User: The target is methionine synthase from Bacillota, with this sequence: MDIYEEIRRNLLGGKADEVVNLIKKAIAVCYPPESVLKEGLILGVDTLAYKFRNSEVCVPEALRVARALNAGLRCLTPYLDQGGARQCTAVIGTVEGDVHDIGKNLVKIYLSTLNIDMVDLGVDVTKEEFVEAAVENEAKLVMASALLPTTVCELRGIIEELERAGIRDKVIVFVGGLSVSREYADEIGADYYTRDAIELRDFLNKNLSKILKEI

The starting minibinder is: PNVEITRSGDRLEARFTADGEDYTVTGDLYETFVLLTLFDENGRVELSMPLLKEDGDPFLPKVSDISLKVPPDSEADRIALEVLERMLDIFRQ

Advisor: All structures and binding effects here are predicted from modelled interfaces, not measured.

User: The binder's helical D77 forms a salt bridge with target R67. How would a binder carrying D77→R fare against the start?

Advisor: Likely far worse. No reliable pose emerges, but the mutation probably turns attraction into repulsion by setting a positive charge beside R67.

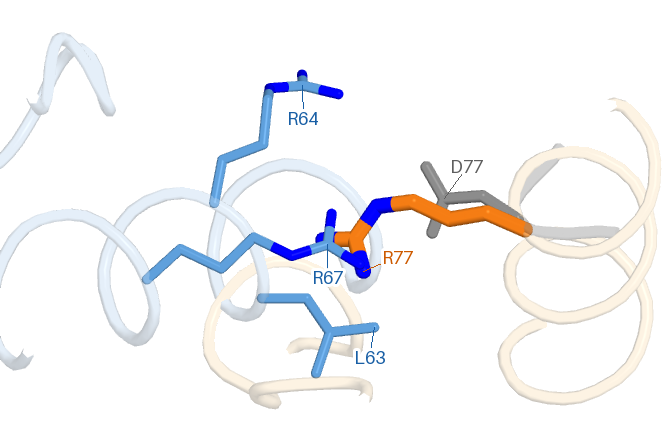
D77→R overlaid on the starting pose near target L63, R64 and R67, with the old side chain gray, the new one orange and target residues blue. In every panel, a dashed line is a polar contact in that particular model; the text goes by what most predictions agree on, which may be fewer bonds.

User: L52, on a binder strand, rests against target L178. Does L52→N make the binder stickier?

Advisor: No, it is predicted to be much less sticky. Its placement is uncertain, though a polar amide is presumably a poor substitute for leucine against a hydrophobic partner.

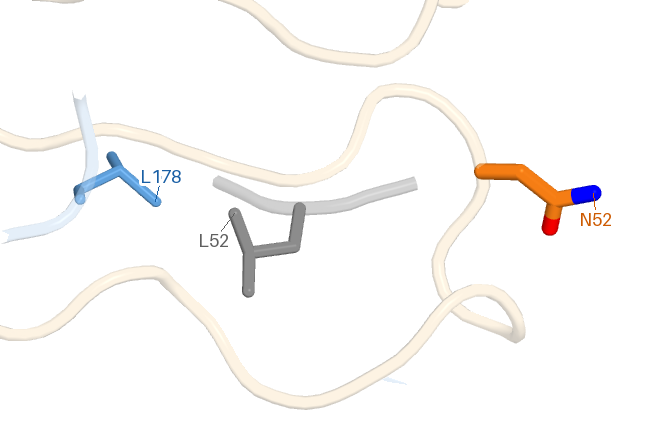
L52→N overlaid on the starting pose beside target L178.

User: The binder's strand residue L60 lies against target F52 and R53. Predict the consequence of L60→W for engagement.

Advisor: Probably weaker engagement. There is no dependable pose to inspect, but the indole may be too bulky for this spot on the target helix.

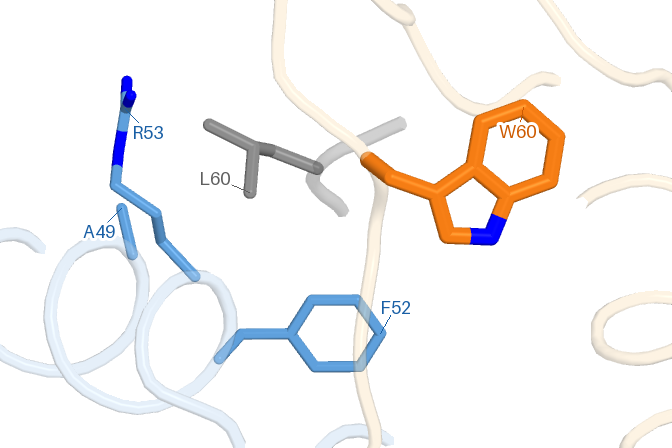
L60→W overlaid on the starting pose near target A49, F52 and R53.

User: E85, in the binder's helix, touches target V59 and P60 and hydrogen-bonds to the V59 backbone. Would skipping E85→M mean missing a better binder?

Advisor: No, predicted binding is about the same. Methionine still touches both residues but gives up the hydrogen bond. Shedding a charge beside these nonpolar side chains may offset that loss.

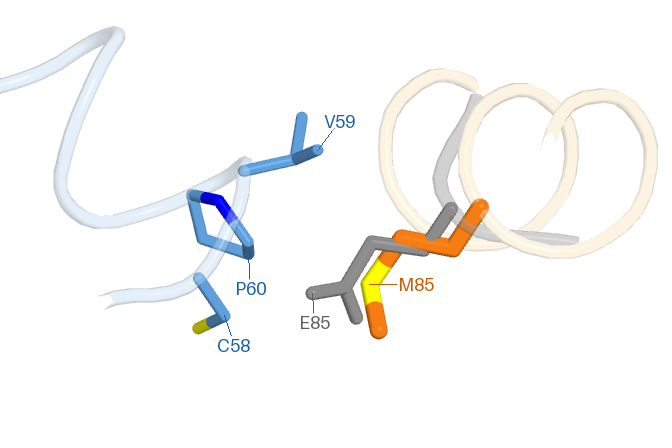
E85→M with target C58, V59 and P60.

User: Back at binder L60, against target F52 and R53, would you expect L60→S to change the complex's stability?

Advisor: No, stability likely stays about the same. Serine only grazes target A49, F52 and R53, while binder P58 picks up contact with R53. Taken with the tryptophan trial, this suggests position 60 tolerates shrinking better than growing.

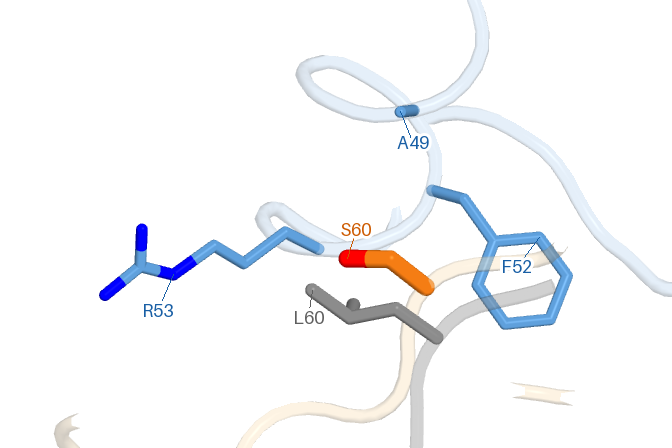
L60→S with target A49, F52 and R53.

User: Binder D57, on a strand, forms a salt bridge with target R53, and binder P72, in a loop, touches target R67. What does D57→Q/P72→Y do to binding?

Advisor: Nothing notable; predicted binding holds steady, so the start remains the working design. Glutamine merely brushes R53, and tyrosine keeps the R67 contact. The R53 bridge may be dispensable, although one mutation could be masking the other.

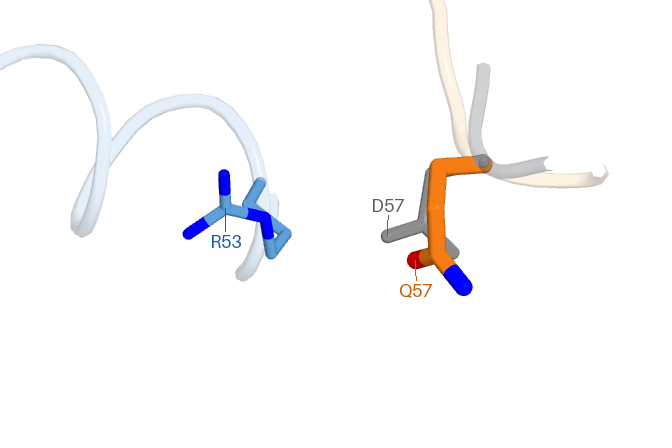
D57→Q with target R53.

User: Were the binder to carry D77→E, at its salt bridge with target R67, how would it fare?

Advisor: Likely better, and this becomes the working design. Glutamate makes the same bridge, so the contacts alone don't explain the gain. Its extra methylene may let the charges meet at a more comfortable distance or angle.

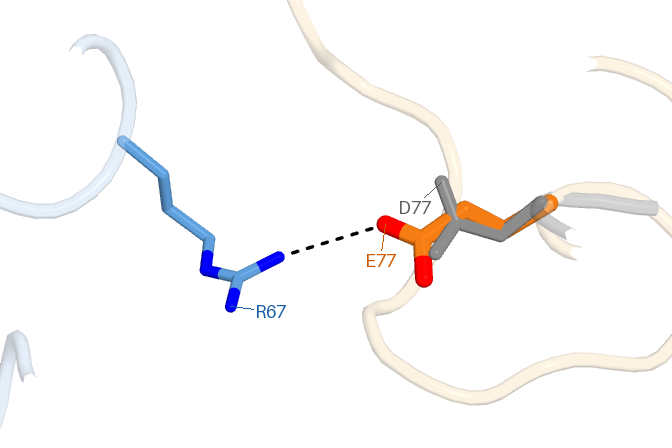
D77→E with target R67.

User: Binder P72 touches target R67, and L81 in the binder's helix meets target P60 and L63. Does P72→E/L81→V make it stickier?

Advisor: Yes, it is predicted to be stickier, and both mutations join the working design. E72 still touches R67, while V81 keeps only P60. Binder R44 gains a salt bridge to target D124, and binder S64 a backbone hydrogen bond to target H100. More negative charge near R67 could help, as could a smaller side chain letting the helix settle, but this trial cannot separate them.

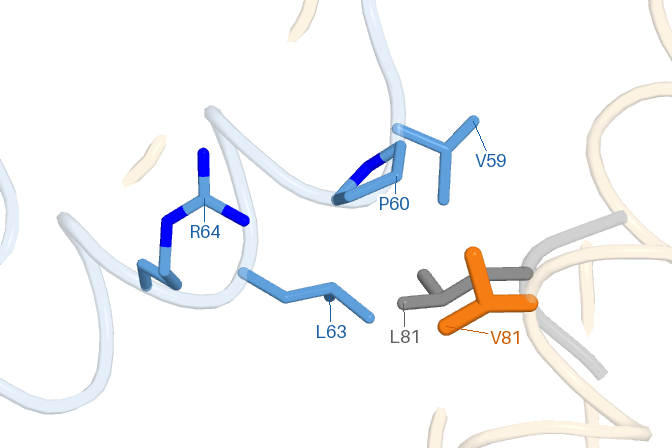
L81→V with target V59, P60, L63 and R64.

User: L47, on a binder strand, contacts target L63. What do you predict for engagement with L47→Y?

Advisor: Probably much weaker engagement. Tyrosine still reaches L63, but binder I66 loses its contact there, and binder S64 and S67 lose their hydrogen bonds to target H100. The larger ring may push that binder loop out of position.

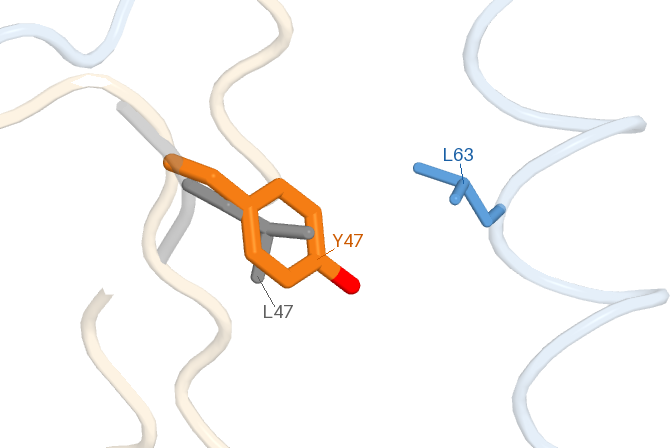
L47→Y with target L63.

User: The binder's strand residue S48 skims target L147 and L148, while its loop residue S67 touches target V99 and hydrogen-bonds to the H100 backbone. Would leaving out S48→F/S67→N mean missing a better binder?

Advisor: No, predicted binding declines sharply, and no trustworthy pose is found. Phenylalanine might crowd the site, or asparagine might spoil serine's hydrogen bond; either or both could be responsible.

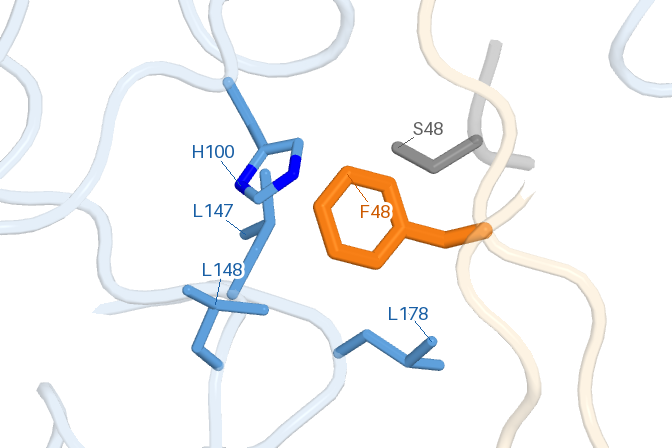
S48→F overlaid on the working design's pose near target H100, L147, L148 and L178.

User: Binder V81 sits against target P60. Would you expect V81→W to change the complex's stability?

Advisor: Yes, the complex is likely destabilised. Tryptophan touches both P60 and target L63, as leucine does in the start, so lost contact is not the explanation. Its bulk may keep the binder's helix from seating comfortably.

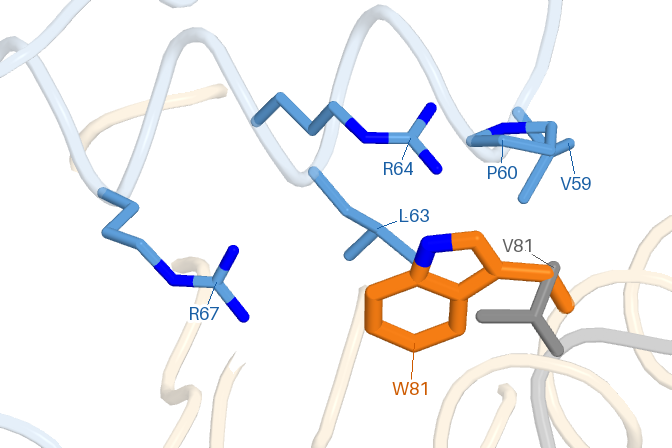
V81→W with target V59, P60, L63, R64 and R67.

User: Binder E85 contacts target V59 and P60, with a hydrogen bond to the V59 backbone. What does E85→Q do to binding?

Advisor: It greatly strengthens predicted binding and enters the working design. Glutamine keeps a hydrogen bond to that backbone and lies against target C58 and V59. Binder V63 gains contact with target V45 and L69, and binder L88 with target F52, though the bridge from binder R44 to target D124 goes. This site seems to prefer a side chain that is both neutral and able to hydrogen-bond, whereas methionine and glutamate each offer only one of those properties.

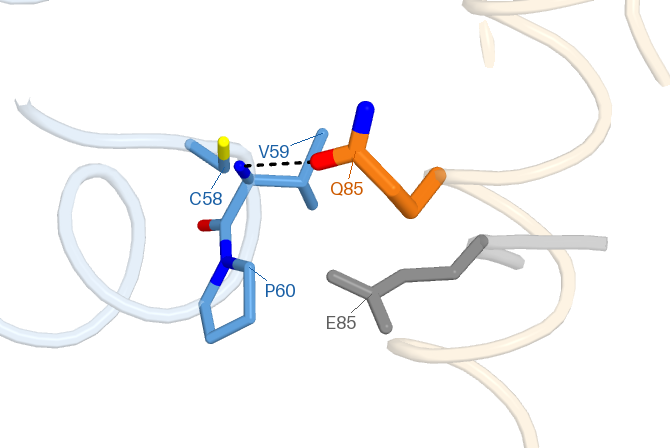
E85→Q with target C58, V59 and P60.

User: F59, on a binder strand, just brushes target F52, and P61 in the following loop rests on it. How would F59→Y/P61→I fare against the working design?

Advisor: Likely far worse, with no reliable placement on the target. Losing proline's rigidity may loosen the binding loop, or the added hydroxyl may fit poorly. Neither mutation is tested alone, so the cause stays open.

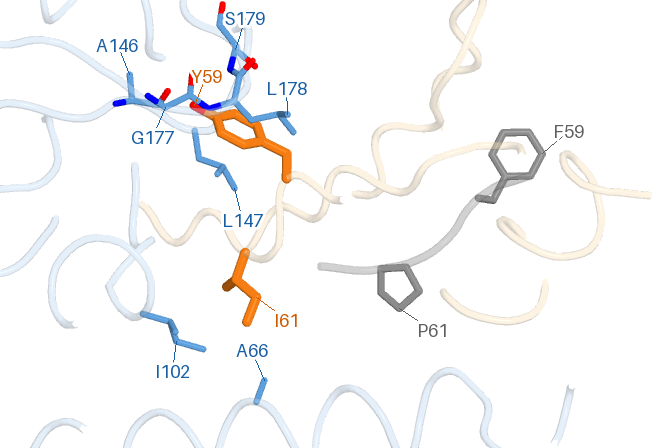
F59→Y/P61→I overlaid on the working design's pose, with target A66, I102, L147 and L178 among the residues drawn.

User: The binder's loop residue V63 nestles among target V45, L48, V65, A66 and L69. Does V63→W make the binder stickier?

Advisor: No, it is expected to be less sticky. Tryptophan keeps V45, L48 and A66 and adds target A62, but loses V65 and L69. Binder S64 also loses its hydrogen bond to target H100. This hydrophobic pocket probably fits a compact side chain better than a broad ring.

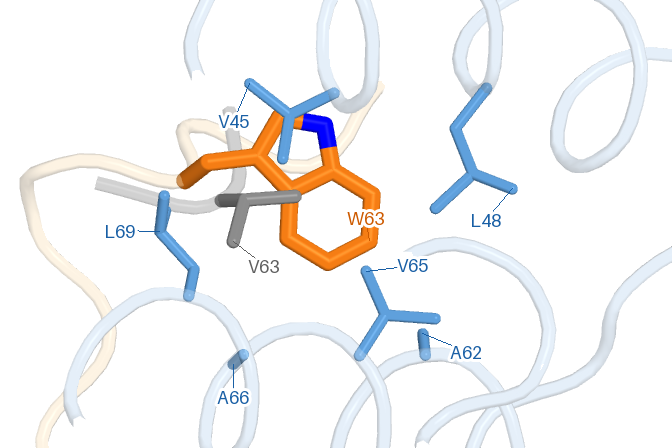
V63→W with target V45, L48, A62, V65, A66 and L69.

User: L35, on a binder strand, covers target L148 and P149. Predict the consequence of L35→K for engagement.

Advisor: Probably far weaker engagement. Lysine retains only L148, and binder P50 loses touch with target L147. Placing a charge against this nonpolar patch likely costs favorable interactions with water and returns little.

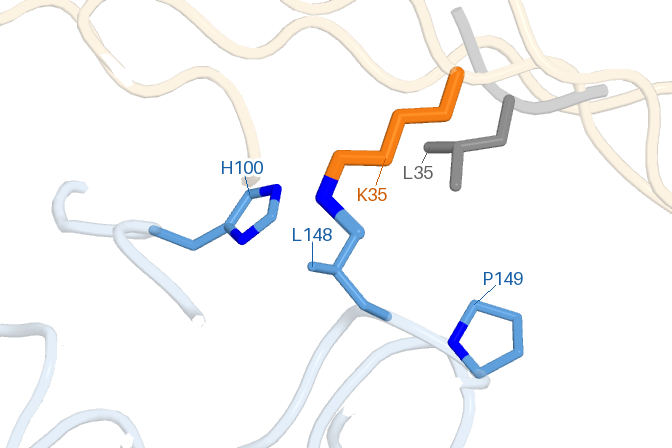
L35→K with target H100, L148 and P149.

User: Which design comes out best, and what does this target want from a binder?

Advisor: The working design with P72→E/D77→E/L81→V/E85→Q ranks highest. It has a confidently modelled interface and is predicted to bind far better than the start.

Its sequence is: PNVEITRSGDRLEARFTADGEDYTVTGDLYETFVLLTLFDENGRVELSMPLLKEDGDPFLPKVSDISLKVPEDSEAERIAVEVLQRMLDIFRQ

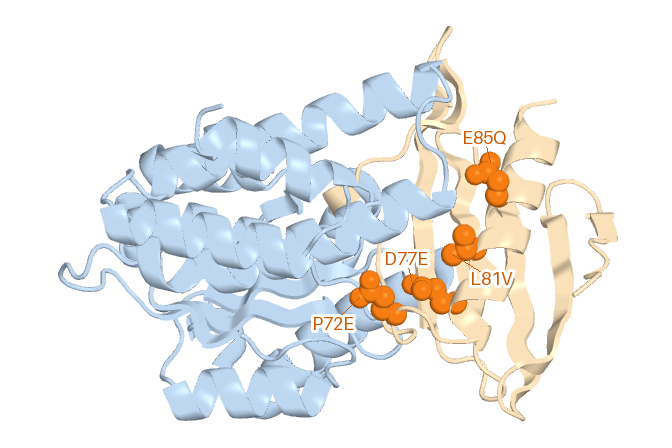
The whole final complex, with the target pale blue, the binder pale orange and side chains that differ from the start as orange spheres.

On the binder's helix, the predictions favor an acid at 77 facing target R67, glutamate over aspartate, and a neutral amide at 85 for the target's V59 backbone. They also favor compact valine at 81 with glutamate at loop position 72, though that gain is seen only as a pair.

Elsewhere they favor moderately sized hydrophobic residues: binder L35 on target L148 and P149, binder V63 in the pocket around target L48 and A66, and leucines at binder positions 47 and 52. The binder loop around S64, with backbone hydrogen bonds to target H100 and G103, appears worth preserving, while serine can replace leucine at binder position 60 with little effect.

In the binder, the predictions disfavor positive charge at 35 or 77, asparagine at 52, large aromatics at 47, 60, 63 or 81, and the pairs S48→F/S67→N and F59→Y/P61→I. Overall, they reward matching charge, polarity and size to each site over adding bulk.